Student: The target is the BapB protein from Burkholderiaceae, possibly just one domain of it: MQVDKTPDDTAAIEPARKLIAQLLCMPEARVSADQRLLDELAMDSLEILELSIKLEERWGITLDETILPRLETVRDVAVLIGQYM

The starting binder is a nanobody, numbered sequentially along its chain: QVQLVESGGGLVQAGGSLTLSCVASGRTRSIGVMGWFRQAPGKEREFVAAISSLGGSTNYADSVKGRFTISRDDAKNTVYLQMNSLKPEETAVYYCAASPFFFGLSNEGLYRYWGQGTQVTVSS

The predicted pose of the binder on its target:
């Protein structure tokens, strides 16, 4: 049963949560779609760099200075991933 | 969660030198790049210099290359801007800024944390 009406958002929320949880060395249950990457999950600069590397490795996503600042929440990462799936 | 405090501003004669300091505190692991911007009265804020915490790579505005040097003391979480051969047109408020990103060093829009600014006045 789909809970989310946005197909790209629904399909990529779990991959985004999993990736970010792995980067932060925490259980996936501790990462929710609405959490802010910098303010709430407290990602540091190296974790942000590793996020960009993993997104390129897994989905061919190239983050640049126009895209990366717009990724404020876990859901924003999921939306981006969904565009490349 | 990052605070930046500038110091070292003041009055200096044209051709003189001045060193600005910026001390970072709080969640300094959030800092990928630290840099300096300046804003003269009636003008837009502009990039001056930046230094990456990863490998120490630097970037300078063309107008200051060869005269200004940015450096970092990791133990003190402090960045310095050594300004030599100062010109009257470099009179401005100088802002320390920090970015969580390791690229776009001259892109003001990537800097998330800002100091209050320190005045530099270069008299002719």
């Amino acid at each position: 049963m789909q809970v989310d009406k946005t197909p790209d958002d629904t399909a990529a929320i779990e991959p985004a949560r999993k990736l970010i949880a792995q980067l932060l060395c925490m259980p996936e249950a501790r990462v929710s779609a609405d959490q802010r990457l910098l303010d709430e999950l407290a990602m540091d600069s190296l974790e942000i760099l590793e996020l960009s590397i993993k997104l390129e490795e897994r989905w061919g996503i190239t983050l640049d200075e126009t895209i990366l600042p717009r990724l404020e929440t876990v859901r924003d990462v999921a939306v981006l991933i969904g565009q490349y799936m | 969660q990052v605070q930046l405090v500038e110091s070292g501003g003041g009055l200096v004669q044209a051709g003189g030198s001045l060193t600005l300091s910026c001390v970072a505190s709080g969640r300094t692991r959030s800092i990928g790049v630290m840099g300096w911007f300046r804003q003269a009265p009636g003008k837009e804020r502009e990039f001056v210099a930046a230094i990456s915490s990863l490998g120490g790579s630097t970037n300078y505005a063309d107008s200051v290359k060869g005269r200004f040097t940015i450096s970092r003391d990791d133990a003190k979480n402090t960045v310095y801007l050594q300004m030599n051969s100062l010109k009257p047109e470099e009179t401005a408020v100088y802002y320390c800024a920090a970015s969580p990103f390791f690229f776009g060093l001259s892109n003001e829009g990537l800097y998330r944390y800002w100091g209050q600014g320190t005045q530099v006045t270069v008299s002719s």

All structures and outcomes here are computed predictions, and none has been measured.

The first candidate is F101I+G104P. In the binder's CDR3, F101 rests against target I48 and L68, while G104 only grazes target E65. Would that be a predicted upgrade for binding?

Tutor: No, a large downgrade, with no reliable bound structure. Isoleucine may not cover what the ring did, and proline may distort a loop that needs glycine's flexibility. Either swap could be responsible.

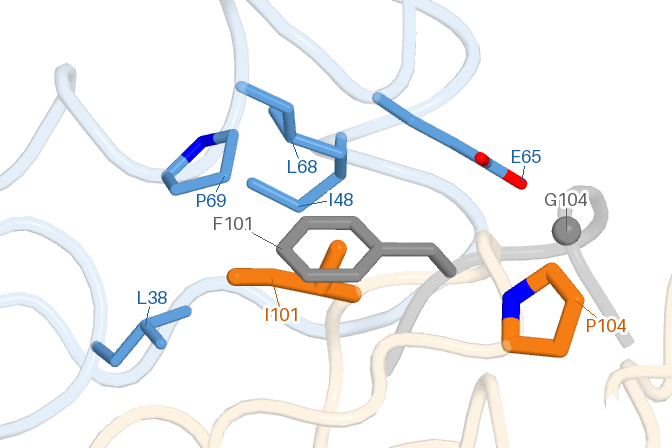
F101I+G104P near target I48, E65 and L68, with old side chains in gray, new ones in orange and target residues in blue. The close-ups each come from a single predicted structure, whose polar contacts are dashed; the text goes by what most predictions agree on, which may be fewer bonds.

Student: Next is L54D in CDR2, where the leucine just brushes target L49. Is predicted binding up, down or flat?

Tutor: Down, and the binder's placement becomes uncertain. A charged carboxylate is probably a poor neighbor for the target's hydrophobic L49, though so faint a contact is only a partial explanation.

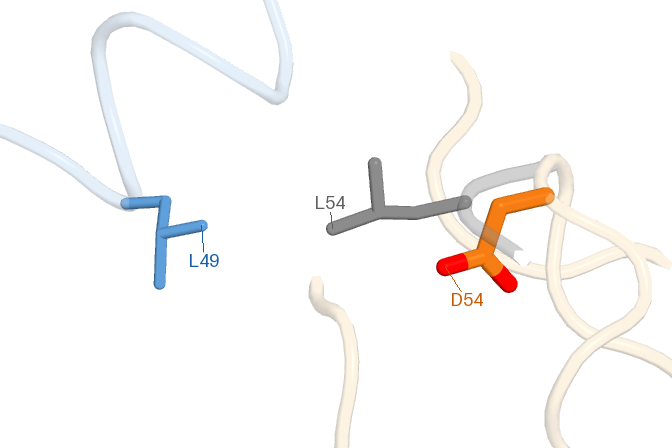
L54D beside target L49.

Student: Take R27G+F102R. R27 in CDR1 leans on target A42, and F102 in CDR3 lies against target S45, L46 and L49. Would the binder be predicted to bind more poorly?

Tutor: Yes, much more poorly, and it finds no convincing position. Arginine would bring a charge into a leucine-rich patch, while glycine leaves no side chain to meet A42. Their effects can't be separated.

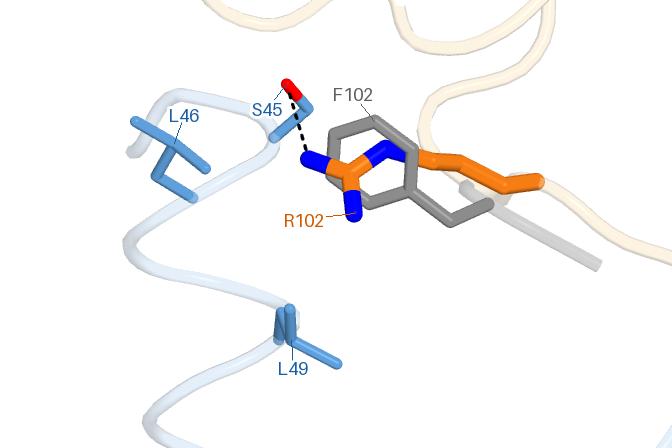
F102R beside target S45, L46 and L49.

Student: Suppose we swap in R29K. This CDR1 arginine sits against target D44 and hydrogen-bonds to target S45 through its backbone. Is that an expected upgrade?

Tutor: No, more of a wash. Lysine loses the packing against D44 but keeps the bonds to S45. Those backbone bonds and the retained positive charge may be enough. The starting sequence remains the working design.

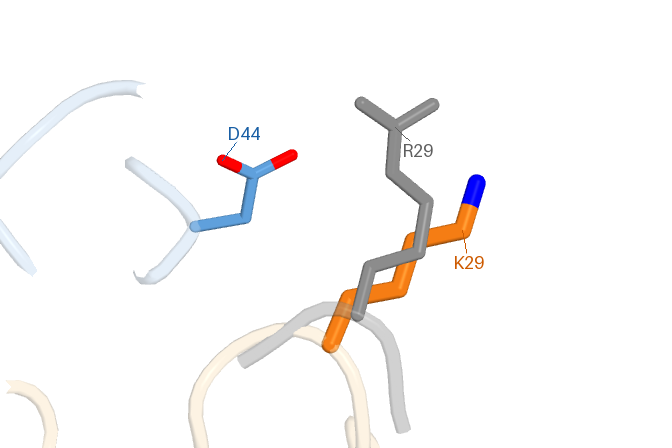
R29K next to target D44.

Student: F103 in CDR3 contacts target D64, E65 and L68. Does F103W send modelled binding up, down or nowhere?

Tutor: Up. Tryptophan keeps L68 and trades D64 and E65 for target I48, L49 and S52. The larger ring likely gains by covering a hydrophobic helix face instead of an acidic loop, even though binder N107 loses its hydrogen bond and packing with E65. F103W enters the working design.

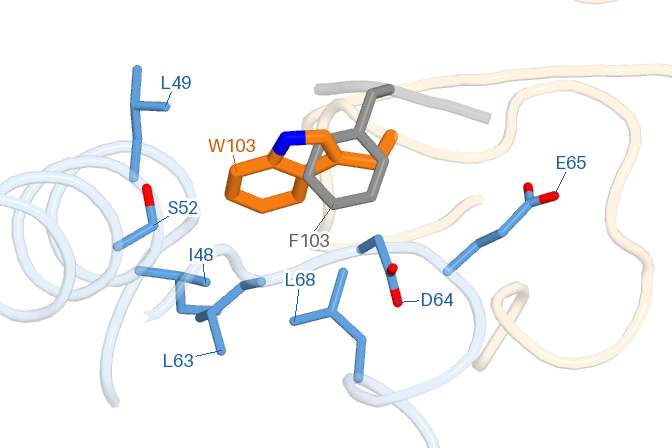
F103W among target I48, L49, S52, D64, E65 and L68.

Student: Suppose G32Q were present. G32, in CDR1, makes only faint contact with target S45. Would we expect a poorer binder?

Tutor: Yes, a far poorer one, with no trustworthy complex. There may be no room for glutamine so close to S45, or the loop may need a backbone shape that glycine adopts most easily.

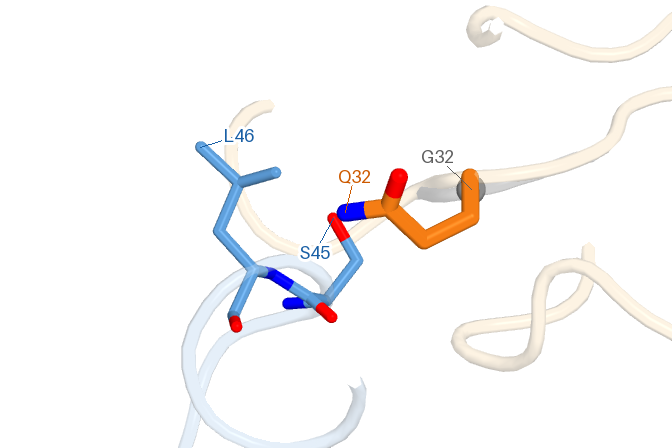
G32Q laid onto the earlier design's pose, near target S45 and L46.

Student: What about G32S, a smaller side chain at that same spot by target S45? Is it a predicted upgrade?

Tutor: No, another large downgrade, again without a dependable placement. Since even serine is poorly tolerated, the position seems to need glycine itself, for space or for flexibility.

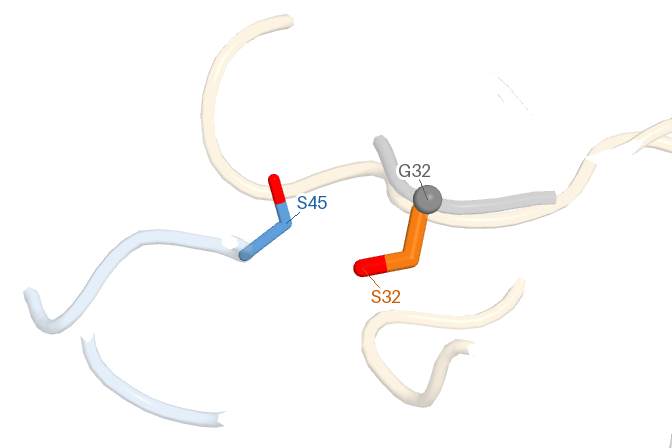
G32S beside target S45.

Student: Back to binder L54 and its light touch on target L49. With L54S, is computed binding up, down or flat?

Tutor: Sharply down, with the binding position unresolved. Serine is neutral, so charge alone can't explain both swaps here. Each removes a hydrophobic side chain, which may shelter the edge of the interface or support the binder's loops.

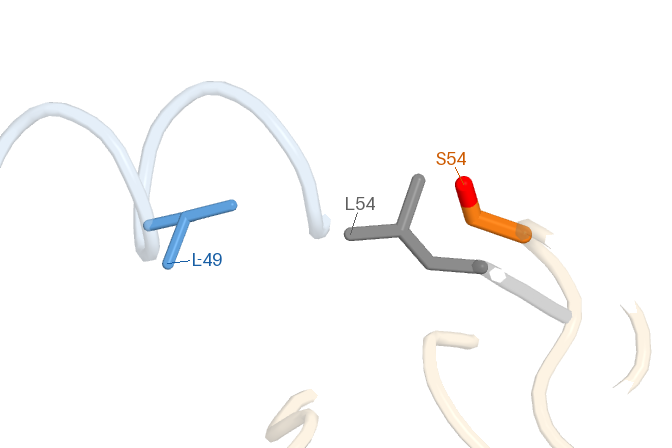
L54S near target L49.

Student: Now I31T in CDR1. In the working design, the isoleucine only skims target S45. Would the predicted binder be poorer?

Tutor: No, a better one. Threonine also only skims S45, but binder G32 and P100 gain backbone hydrogen bonds to that serine. The smaller, more polar side chain may let CDR1 and CDR3 settle around it. I31T is carried forward with F103W.

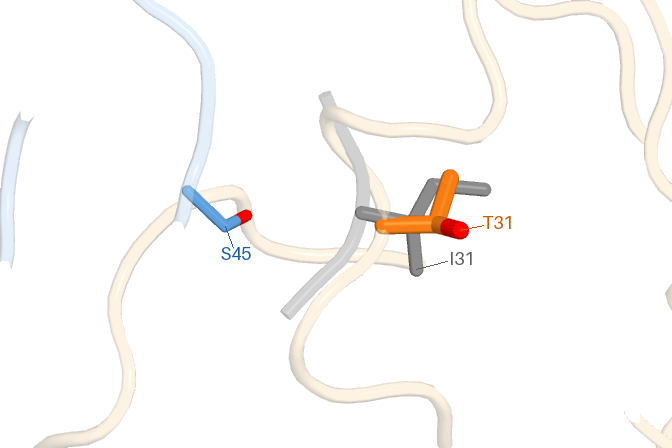
I31T next to target S45.

Student: Consider R29S+G104R. Binder R29 now forms a salt bridge with target D44, besides its packing there and its backbone bonds to target S45. G104 hardly reaches target E65. Would the pair be an expected upgrade?

Tutor: No, a large downgrade. Serine keeps the packing and backbone bonds but loses the salt bridge, and R104 gains no real hold on E65. CDR3 contacts also shift: W103 exchanges target L49 for L63, and L110 loses E65 while binder L105 and S106 pick it up. The lost charge pair, the rearrangement or both could be the cause.

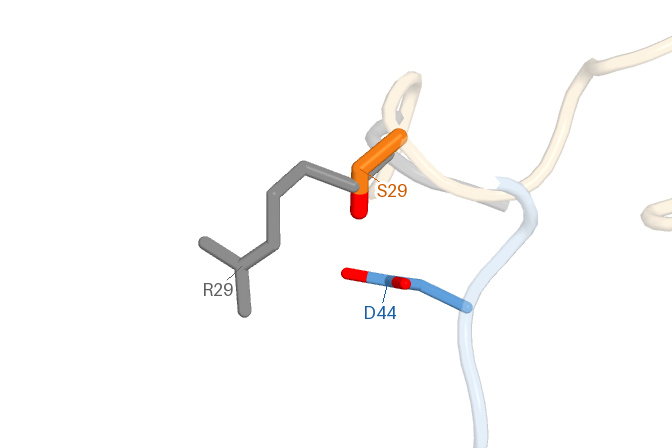
R29S beside target D44.

Student: F101A changes the binder ring that lies on target I48 and L68. Up, down or flat for predicted binding?

Tutor: Far down, and no credible complex emerges. This time position 101 changes alone. Alanine's methyl group presumably can't fill the space between those hydrophobic residues, which suggests the ring is an anchor.

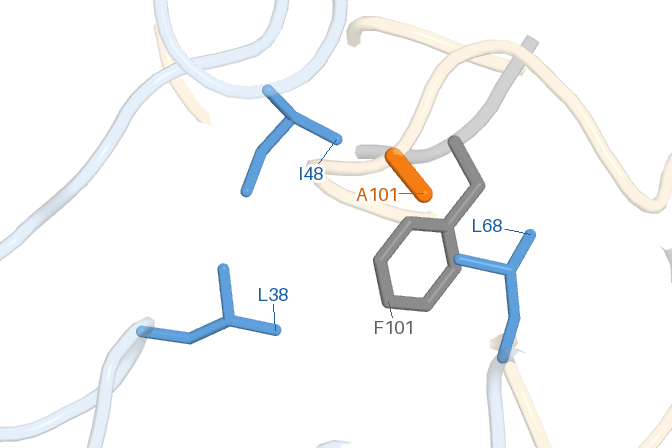
F101A with target L38, I48 and L68.

Student: Suppose R112A were present. In the working design, this CDR3 arginine just grazes target L38. Is the modelled binder poorer?

Tutor: Yes, poorer. Alanine makes no lasting contact with the target. Losing so light a touch hardly explains the drop, though arginine's positive charge may suit this acidic target.

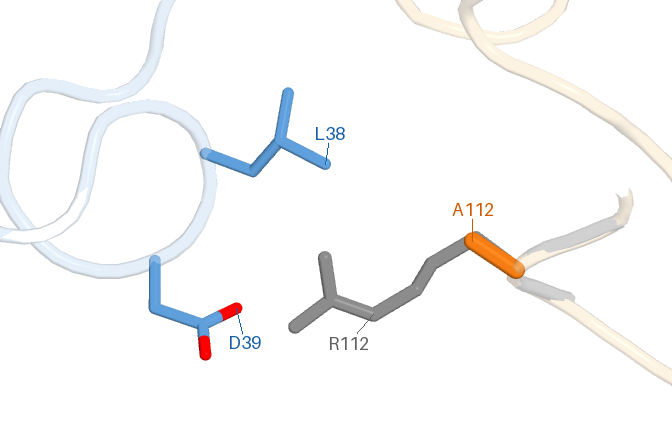
R112A near target L38 and D39.

Student: Binder P100, in CDR3, nestles against target L38 and has that backbone hydrogen bond to target S45. Would P100K be a predicted upgrade?

Tutor: No, a large downgrade, leaving the bound arrangement in doubt. Proline's compact ring probably both fits against L38 and holds the backbone in place. A long, flexible, charged lysine is ill suited to either job.

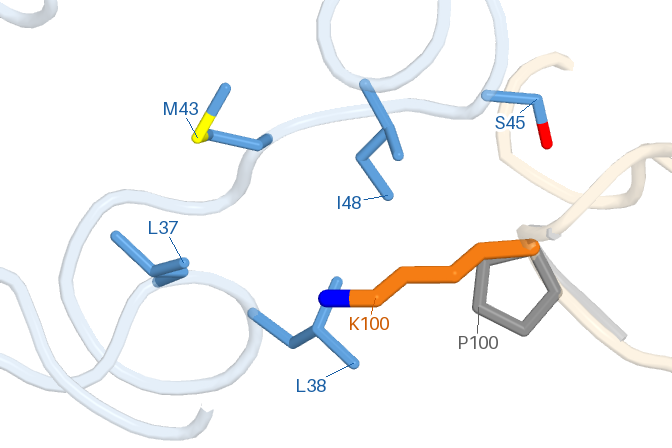
P100K laid onto the earlier design's pose, among target L37, L38, M43, S45 and I48.

Student: L110 in CDR3 presses against target E65 and P69. With L110A, is expected binding up, down or flat?

Tutor: Steeply down. Alanine holds no steady contact with the target. It is likely too short to reach that surface, so being nonpolar isn't enough here.

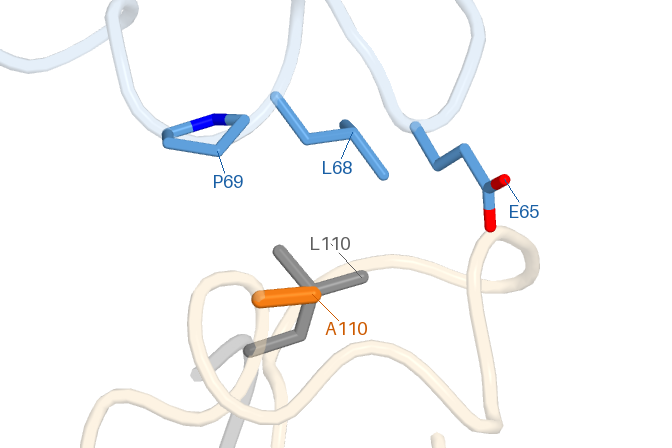
L110A facing target E65, L68 and P69.

Student: Take G32N+G104S. Binder G32 has its backbone bond to target S45, and G104 lightly brushes target E65. Would binding be predicted to get poorer?

Tutor: Yes, much poorer, with no well-defined placement. That fits the other swaps at 32, where a side chain seems to crowd or reshape the loop. G104S may contribute too, but it never appears alone.

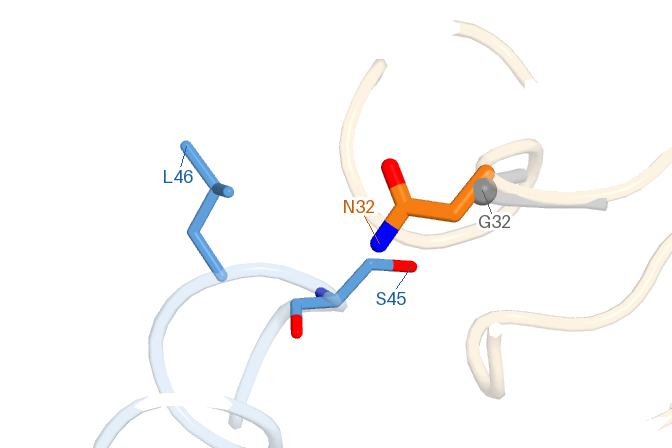
G32N laid onto the earlier design's pose, beside target S45 and L46.

Student: Suppose we swap in F101Y+L110M. Binder F101 covers target I48 and L68, and L110 meets target E65 and P69. Is that a computed upgrade?

Tutor: Yes, an upgrade. Tyrosine keeps the ring against I48 and L68, while methionine retains E65 and P69 and adds L68. Its longer, more flexible chain may fill out the hydrophobic cluster, but neither swap can take the credit alone. Both join the working design.

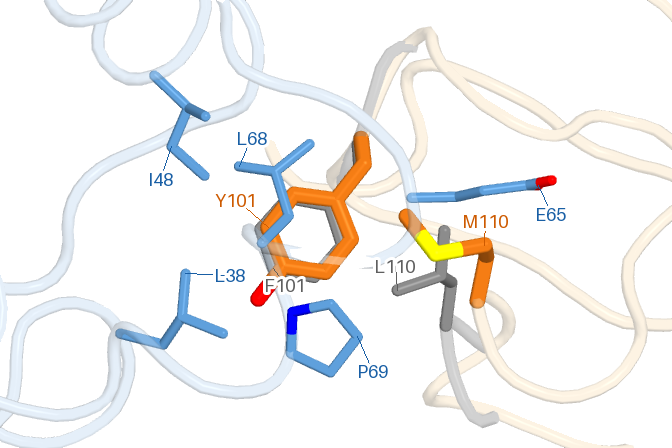
F101Y+L110M with target I48, E65, L68 and P69.

Student: Then R29N+S99Y. Binder R29 lies against target D44 with backbone bonds to target S45, and S99 in CDR3 has only a slight touch on S45. Is predicted binding up, down or flat?

Tutor: Far down, without a reliable bound structure. Asparagine removes the positive charge beside D44, and a bulky tyrosine could crowd the loops around S45. We can't tell which matters more, and neither is kept.

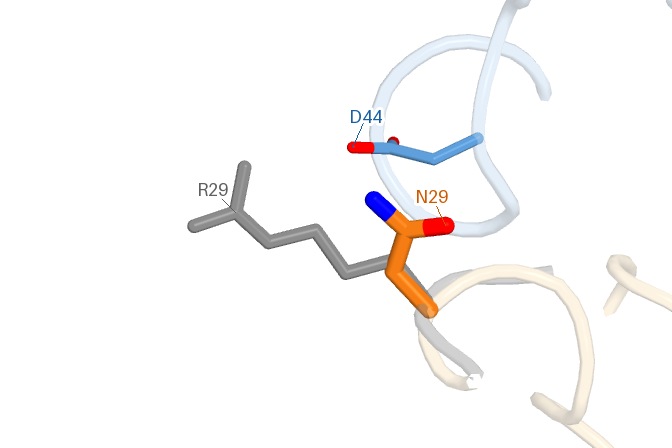
R29N laid onto the earlier design's pose, next to target D44.

Student: Which design comes out best overall?

Tutor: The working design, carrying I31T+F101Y+F103W+L110M. It is predicted to bind far better than the start, and its interface is modelled with confidence. Its sequence is: QVQLVESGGGLVQAGGSLTLSCVASGRTRSTGVMGWFRQAPGKEREFVAAISSLGGSTNYADSVKGRFTISRDDAKNTVYLQMNSLKPEETAVYYCAASPYFWGLSNEGMYRYWGQGTQVTVSS

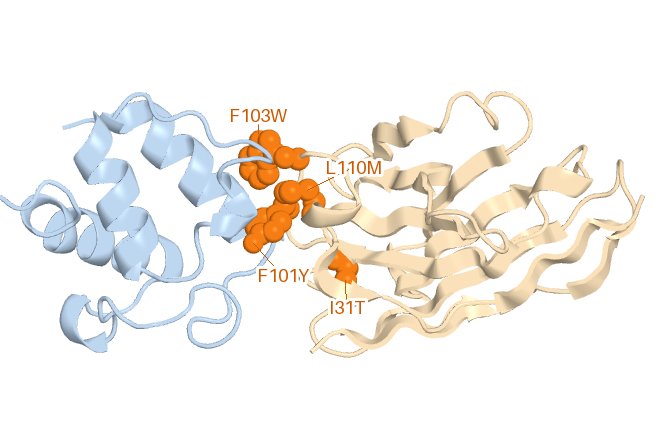
The final complex, with the target in pale blue, the binder in pale orange and side chains that differ from the start as orange spheres.

Student: So what does this target want from a binder?

Tutor: The predictions favor large aromatic and hydrophobic CDR3 side chains on the target's helical surface. Binder Y101 covers target I48 and L68, F102 covers S45, L46 and L49, and W103 meets L49, S52 and L68. Position 110 needs a long nonpolar side chain, with methionine reaching E65, L68 and P69. Binder N107 again hydrogen-bonds to E65 in the final model.

They also favor a close fit around target S45, which takes backbone hydrogen bonds from binder R29, G32 and P100. That means glycine at 32, proline at 100 against target L38, and threonine over isoleucine at 31. Arginine or lysine suits 29, beside target D44, while binder R27 reaches the backbone of target A42 and M43.

The predictions argue against any side chain at 32, shrinking 101 or 110, polar replacements for L54, and trimming R112, so a faint contact doesn't make a position free to change. Charge at 102, bulk at 99 and replacing G104 also look risky, though those swaps appear only in pairs.